# Minibinder variants against a Staphylococcus Primase C-terminal 1 domain-containing protein

Target sequence: MGFKTITLENDVDIRFQIYKTVKANSYMREEKSTWNKFINAMQTPKVNPTNKYGRYLALFGRMGDNQRKDANVIDRYVLAIDIDDLTGVDDFIGRIKERANKYAYLIHSTYSSKPDKQRFRVLIPLDEPIDAKYYGYAVRIIVESFEVMCDEASYRVSQPVALPTVQSNESQYIFDYNDATILPKSELIRKIEQRKEKCKPISKSFSSKRDSEYWRNIAHGVATGSRNNALTSILGHLFNKGVNDHLIYGLAYNYGKMCEPPISDKEINATFQSIFNKHYKL

Starting binder: MEEFFEFIRELLKKYGFSDEEIEEVVEQFKKLIEGEIEEAINALDKFLGSPKGLIIELLAIEVLLEYFKDDLEEAEERLAEIVKIMNEKLERR

Co-folded model of the target and the binder:
């Protein structure tokens, strides 16, 4: 069965690193490509009966150093969202088409997807790469618009995703795309900044302006396992209040260790340093 | 401050706290304001390790920052004690 060459009207340059395994901290190579070329490559999944060595992974961004951690991610070219719990969702692909038909995307089934328990990856290219500091917020905005839960790792800016792979030639592989406007990063940043403005405390009087949107974002992160994005929000809030830097770290550390599972010291430190540098414009 | 506690109660209710739990939590937030930090934290141990516990932690910080908005040092003193006590509890787990 041959796949037809896809020619998109809406295309964009993308960049990504290829990692050999899920455990790899150093990429094998960096690729400069286009969204159109990438979609064509994703039509044909590799067959891999085992999960050990045959699933190359991509991270759609630029790395400042060849060691995969949040602090080394400069920006992201593509939002990558893993949907592995479709409880209460009858037609996921139909929902995405209804809610995101305005924008370019790719949906494909993932390695562990089965006809009776489907799992998907949604990839959404951006017209320009989005700074790493916005990535988790951008993913949250998209996930909320789909009214689904995503795998917590999807919020992590240094999280790579496996290239399409199936367990056998008999495995179902679902591949669906939309050729439409490339999502402007400016739209995402505008929505993120709107949330930040609504969440800022009013120093003159208390009101409901610390309202459901700010706390919904934090509580949603807690409930959906997006603990790193919640940590980022807490840090930003504390810095904006002028709390002592050492105390902010202590509070963030406590939060991270209260999580289930606990956030690693490495990730807490990287997140703290990122927000600290942003606050002081370093 | 009463409007702020009503907002806190509404948030707690939204996130599945019972009316009894809400009043327990608000009572301990008032103890944090009064400086009875360890007593308040210990009374809330039953929530530790759950999503409710994370929400309580965030709201406790906000309560102190709001109450002491004109005296940040007072808020920081209490927050520092919270950090110390919570570090000790988390190390024992």
């Amino acid at each position: 069965m041959g796949f037809k060459t896809i020619t998109l009207e809406n295309d964009v340059d993308i960049r990504f690193q290829i990692y050999k395994t899920v455990k790899a901290n150093s990429y094998m190579r960096e690729e400069k490509s286009t969204w159109n070329k990438f979609i064509n490559a994703m039509q044909t999944p590799k067959v891999n009966p085992t999960n050990k060595y045959g699933r190359y992974l991509a991270l759609f961004g630029r790395m400042g150093d060849n060691q995969r951690k949040d602090a080394n991610v400069i920006d992201r070219y593509v939002l990558a969202i893993d949907i592995d719990d479709l409880t209460g969702v009858d037609d996921f692909i139909g929902r995405i088409k209804e809610r995101a038909n305005k924008y370019a995307y790719l949906i494909h089934s993932t390695y562990s997807s089965k006809p009776d328990k489907q799992r998907f990856r949604v990839l959404i290219p951006l017209d320009e790469p989005i700074d790493a500091k916005y990535y988790g917020y951008a993913v949250r905005i998209i996930v909320e618009s789909f009214e689904v839960m995503c795998d917590e790792a999807s919020y992590r800016v240094s999280q790579p995703v496996a290239l399409p792979t199936v367990q056998s030639n008999e495995s179902q592989y679902i591949f669906d795309y939309n050729d439409a406007t490339i999502l402007p990063k400016s739209e995402l940043i505008r929505k993120i900044e709107q949330r930040k403005e609504k969440c800022k405390p009013i120093s003159k009087s208390f009101s409901s302006k610390r309202d459901s949107e700010y706390w919904r974002n934090i509580a949603h992160g807690v409930a959906t396992g997006s603990r790193n994005n919640a940590l980022t929000s807490i840090l930003g809030h504390l810095f904006n209040k002028g709390v002592n830097d050492h105390l902010i770290y202590g509070l963030a550390y406590n939060y991270g260790k209260m999580c289930e599972p606990p956030i690693s010291d490495k990730e807490i430190n990287a997140t703290f340093q990122s927000i600290f540098n942003k606050h002081y414009k370093l | 401050m009463e409007e702020f506690f009503e907002f806190i109660r509404e948030l707690l209710k939204k996130y599945g706290f019972s009316d009894e739990e809400i009043e327990e939590v608000v009572e301990q937030f008032k103890k944090l304001i009064e400086g009875e930090i360890e007593e308040a934290i210990n009374a809330l141990d039953k929530f530790l390790g759950s999503p409710k516990g994370l929400i309580i932690e965030l709201l406790a910080i906000e309560v102190l920052l709001e109450y002491f908005k004109d005296d940040l040092e007072e808020a920081e003193e209490r927050l520092a004690e919270i950090v110390k006590i919570m570090n000790e509890k988390l190390e024992r787990r």

All structures and outcomes here are a structural model's predictions, and none has been verified by measurement.

## 1. K69N+L72N

K69N+L72N ranked lower than the starting design, which remained the parent. The binder's loop residue 69 lost a faint contact with target S203, and residue 72 on helix 5 lost one with target V243. The binder also moved, but such marginal contacts explain little.

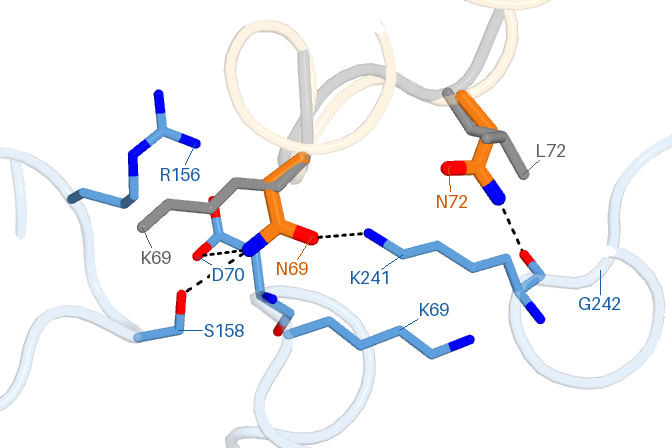
K69N+L72N near target K241 and G242, with old side chains gray, new ones orange and target residues blue. In every panel, a dashed line is a polar contact in that particular model; the text follows the consensus of the predictions, so the two can differ.

## 2. Y15F+E62M

Y15F+E62M was predicted to bind worse and was dropped. On binder helix 1, F15 lacked the hydroxyl to hydrogen-bond to the target's R216 backbone. On helix 4, M62 kept target W215 but lost the hydrogen bond to H237. Either loss may have mattered.

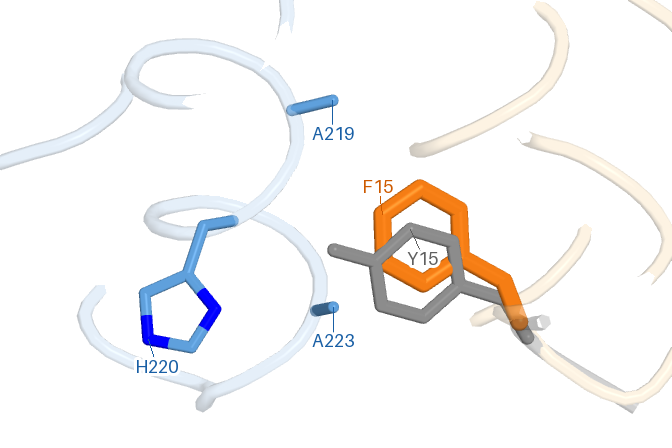
Y15F with target A219, H220 and A223.

## 3. F7E+P51D

F7E+P51D ranked better and became the parent. Binder residue 7 traded packing against target F206 for a salt bridge to R216. On helix 4, residue 51 went from grazing target V222 to pairing with R227. Matching acids to these arginines probably helped, although neither substitution was tested alone.

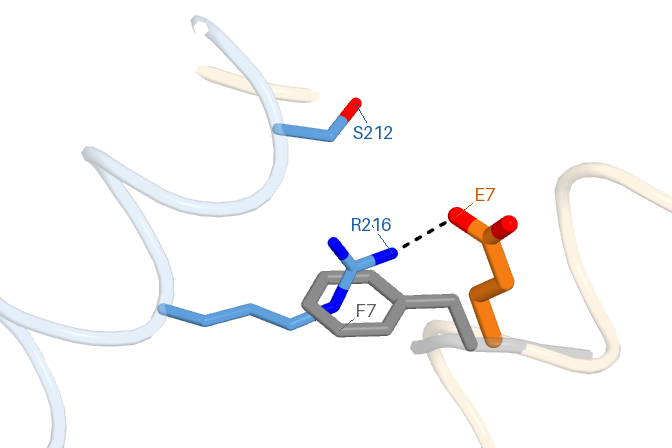
F7E with target S212 and R216.

## 4. E57F+L59F+E62L

Predicted binding improved with E57F+L59F+E62L, and all three were carried forward. Binder residue 57 extended its reach from target M258 to L251, N254 and Y255. Previously out of contact, residue 59 met target A219, while L62 kept W215 and exchanged S212 for I218 and I234. Helix 4 plausibly now covered more of the target's hydrophobic surface.

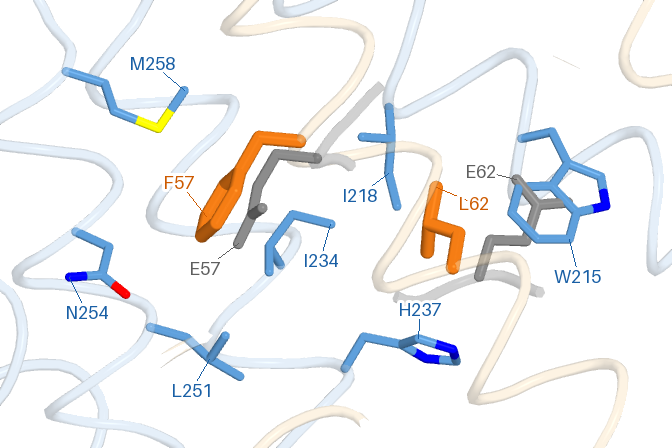
E62L and E57F among target W215, I218, I234, L251 and M258.

## 5. L62M+V83I

L62M+V83I ranked about level with the parent and was not kept. Binder M62 retained only target W215, though neighboring L58 picked up I218. On helix 5, I83 touched target L247, G250 and L251 just as valine had, so its extra carbon found no new partner.

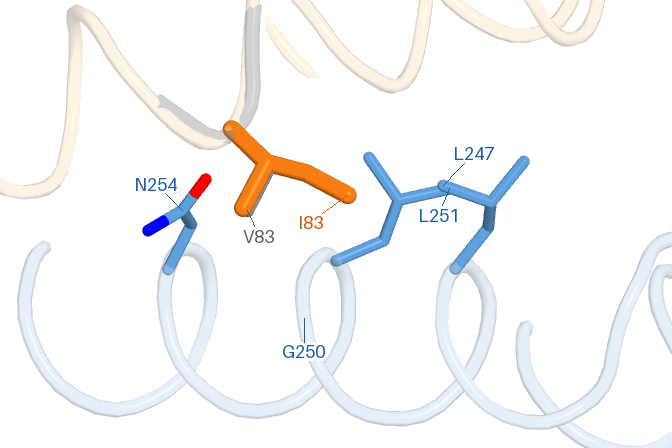
V83I with target L247, G250, L251 and N254.

## 6. E7Y+L11K+L54I

The parent stayed, as E7Y+L11K+L54I ranked worse. Binder residue 7, which only brushed target W215 in this parent, remained marginal as tyrosine. Residue 11 swapped packing against W215 for a hydrogen bond to target S212, and I54 added target V222. Removing an acid and adding a lysine near the target's R216 may have been unfavorable.

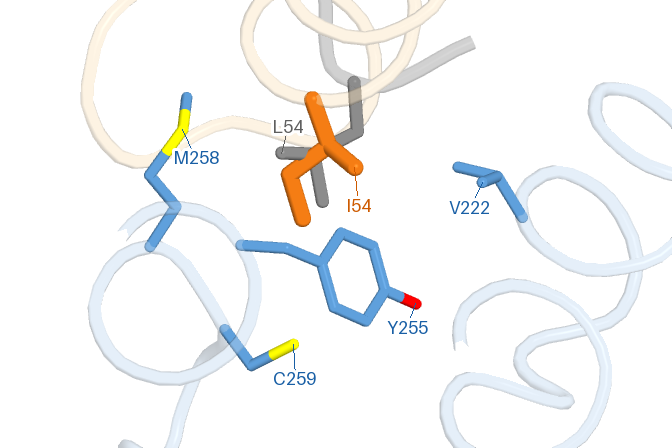
L54I with target V222, Y255, M258 and C259.

## 7. F57N+L62V+M86H

F57N+L62V+M86H was discarded after ranking lower. Binder N57 held only target M258 and V62 only W215, while H86 on helix 5 kept methionine's partners, target N254 and M258. The smaller side chains at 57 and 62 probably left hydrophobic surface less well covered.

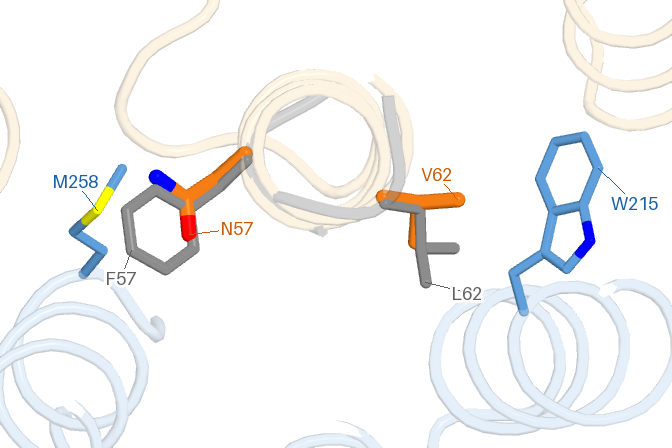
L62V and F57N with target W215 and M258.

## 8. L62Y+L90N

L62Y+L90N made little difference to the ranking, and the parent stood. Binder Y62 kept target W215 but exchanged I218 and I234 for D211. Near the end of helix 5, N90 gave up target M258 and hydrogen-bonded to N254. Gains and losses may have balanced.

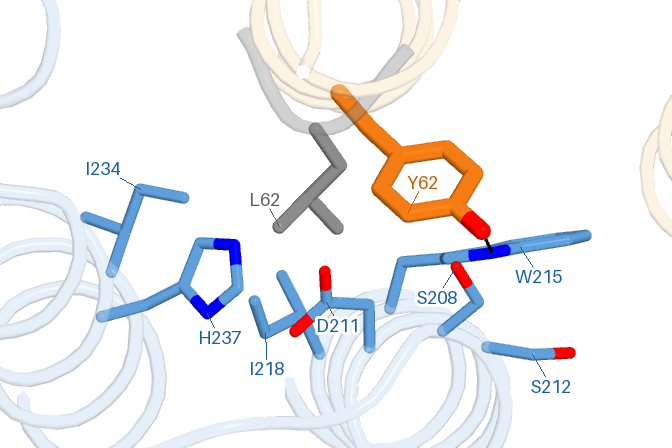
L62Y with target D211, W215, I218 and I234.

## 9. L11S+E76Y

L11S+E76Y ranked far lower and was rejected. The model could not place this binder reliably, so its contacts are unknown. In the parent, L11 lay against target W215, and E76 on helix 5 touched target V243 and L247 and hydrogen-bonded to the N244 backbone. Disrupting either site could have been responsible.

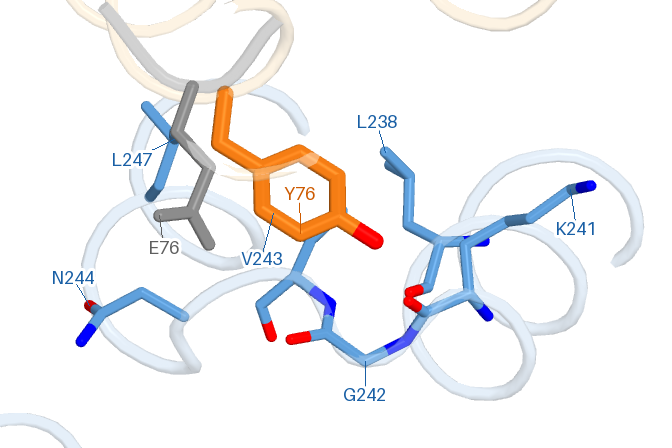
E76Y, laid onto the parent's pose, near target V243, N244 and L247.

## 10. E7F+Y15E+L79F

E7F+Y15E+L79F was predicted to bind far worse and was set aside. No trustworthy binding mode emerged. The parent's E7 had skimmed target W215, its Y15 had rested against H220 and A223, and its L79 against L247 and L251. Losing the tyrosine ring or crowding helix 5 are possible causes, neither of them isolated.

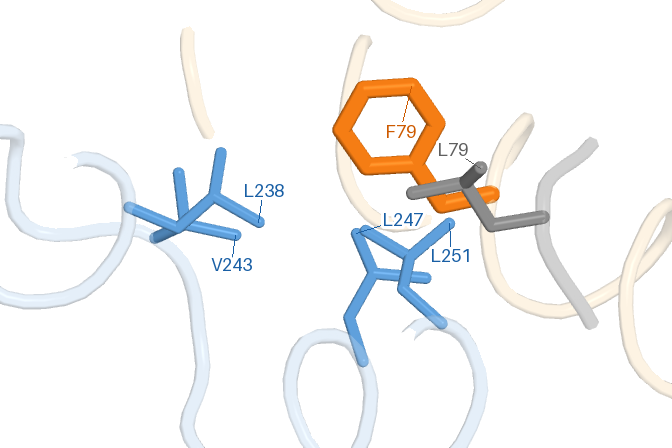
L79F near target L238, V243, L247 and L251.

## 11. F57Y+L62E

With F57Y+L62E the ranking was essentially unchanged, as was the parent. Binder Y57 kept target L251, Y255 and M258 and hydrogen-bonded to the L251 backbone. E62 lost target I218 and I234 but gained Y214 and a hydrogen bond to H237, suggesting that this position can accommodate a polar group.

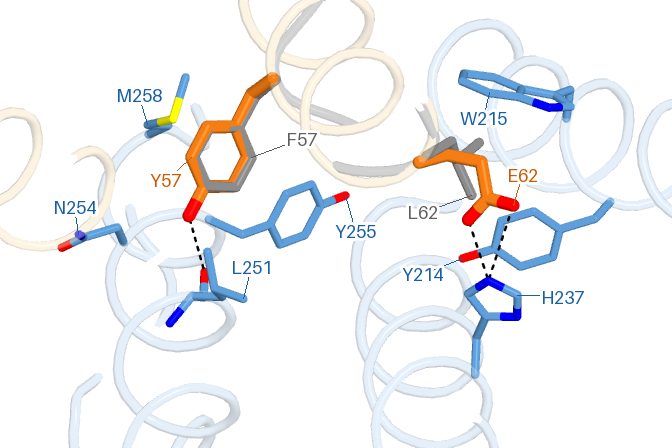
F57Y and L62E with target Y214, W215, H237, L251, Y255 and M258.

## 12. F57I+L62F

F57I+L62F ranked worse and was not adopted. Binder I57 reached only target M258, and F62 only W215. Since M62 had been similarly limited in a variant that held its rank, the lost ring at 57 seemed the likelier cause.

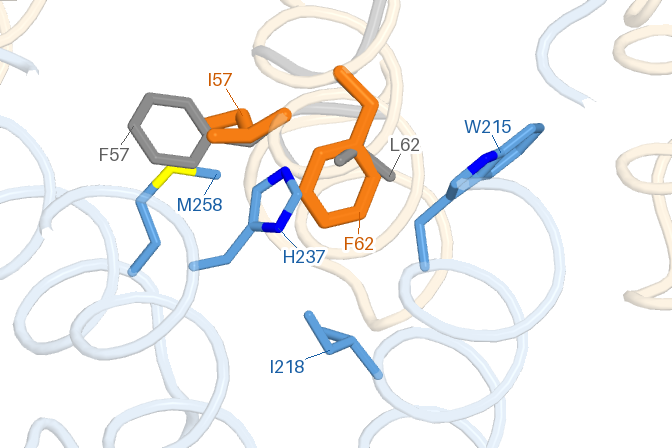
L62F and F57I with target W215, I218, H237 and M258.

## 13. L11I+L48R

L11I+L48R ranked higher, making it the new parent. Binder I11 kept target W215 and added R216, whereas loop residue 48 lost its contact with target M258. As the binder resettled, its I8 met W215 and its E7 hydrogen-bonded to target S212. A closer fit of helix 1 may explain the gain.

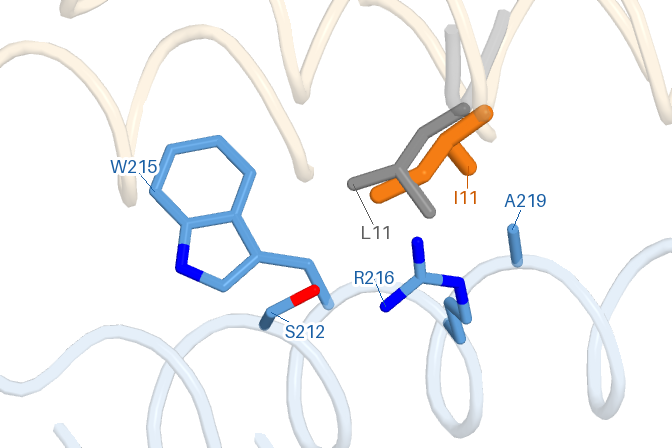
L11I with target S212, W215, R216 and A219.

## 14. V63A+E77D

V63A+E77D was predicted to bind about as well as the parent, which was retained. Alanine weakened binder residue 63's contact with target W215, and residue 77 on helix 5 stayed clear of the target. Neither position appeared critical.

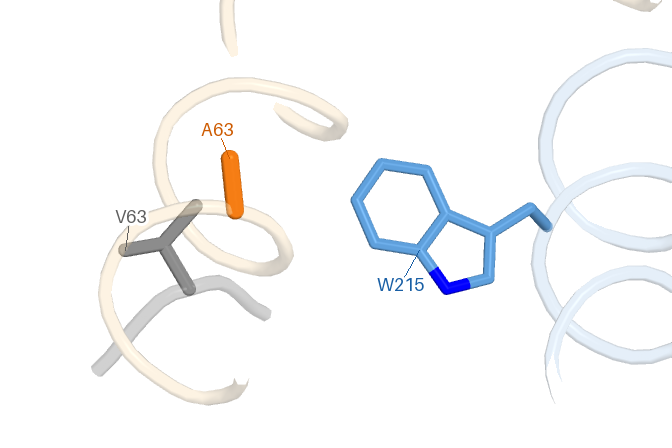
V63A beside target W215.

## 15. E7Q+I8Y

E7Q+I8Y ranked below the parent and went no further. Binder E7 had formed a salt bridge to target R216 and a hydrogen bond to S212; neutral Q7 lost both and lay against W215. Residue 8 touched W215 before and after, pointing to the lost charge as the more probable cause.

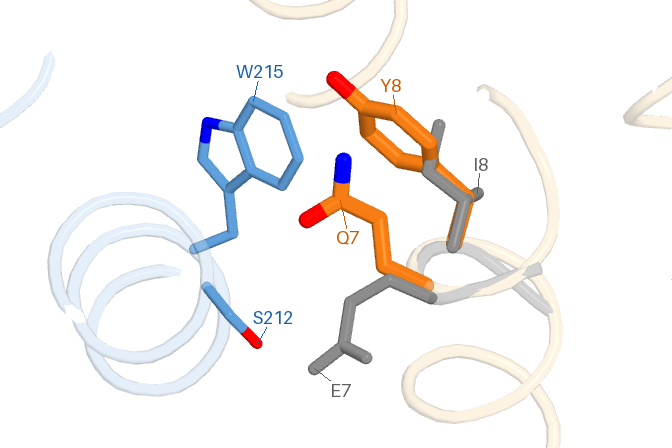
E7Q and I8Y with target S212 and W215.

## 16. K14E+D51N+L65M

K14E+D51N+L65M was predicted to bind better and replaced the parent. On binder helix 1, K14 had made no lasting contact, whereas E14 formed a salt bridge to target R216. N51 held target R227 through a hydrogen bond instead of a salt bridge. On helix 4, the longer M65 extended from target L238 to K241 and V243. The charge reversal and wider packing may both have contributed.

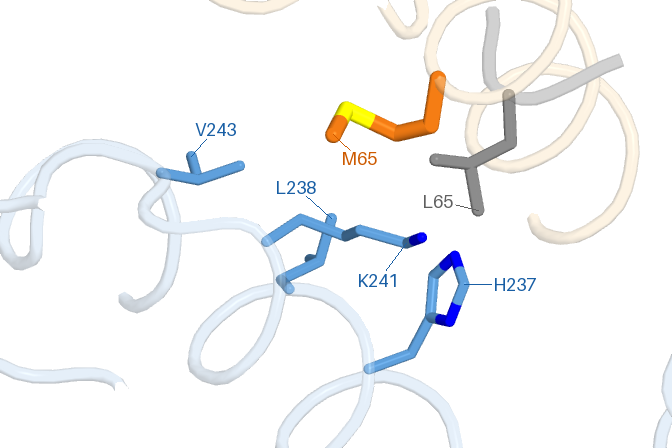
L65M with target H237, L238, K241 and V243.

## 17. M1F+F57M+M86Y

M1F+F57M+M86Y ranked lower, leaving the parent in place. The binder's N-terminal residue gained only a glancing contact with target P201, and Y86 kept target N254 and M258. M57 gained N254 but lost target L251, which asparagine and isoleucine had also failed to reach.

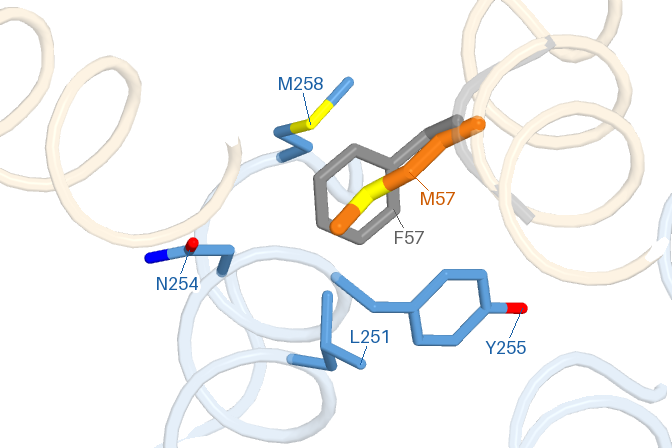
F57M with target L251, N254, Y255 and M258.

## Final design and target preferences

Variant 16 was the best overall and ranked far higher than the start, with a confidently predicted interface. It carried F7E, L11I, K14E, L48R, P51N, E57F, L59F, E62L and L65M.

Final binder: MEEFFEEIREILKEYGFSDEEIEEVVEQFKKLIEGEIEEAINALDKFRGSNKGLIIFLFAILVLMEYFKDDLEEAEERLAEIVKIMNEKLERR

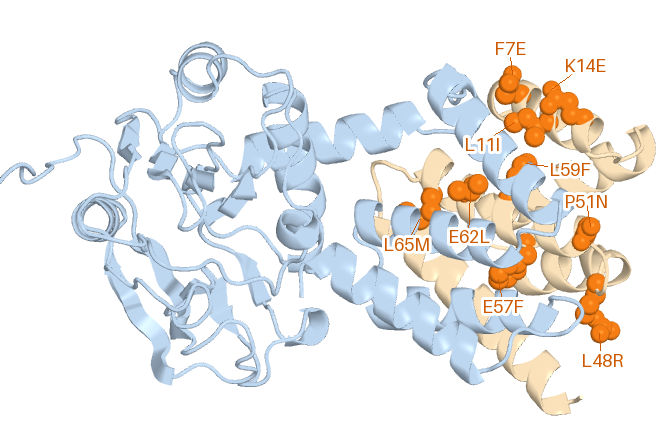
The final complex, with the target pale blue, the binder pale orange and substituted side chains as orange spheres.

The predictions favored a hydrophobic helix 4, with binder L54, L58, F59, I61 and M65 covering target W215, I218, A219, V222, I234, L238, L251 and Y255. Binder position 57 did best with an aromatic ring spanning target L251, Y255 and M258. Position 62, beside target W215, was more permissive: methionine, tyrosine and glutamate all appeared in variants that held their rank.

Around that core, the model favored acids at binder 7 and 14 for target R216, an aliphatic residue at 11, tyrosine at 15, and aspartate or asparagine at 51 for target R227. On helix 5, it favored keeping E76 against the target's N244 backbone, with aliphatic residues at 79 and 83 against target L247 and L251.

The predictions argued against removing the ring at binder 57 or the acid at 7, making 11 polar, and replacing Y15, E76 or L79. Every variant combined substitutions, so these preferences remain inferences.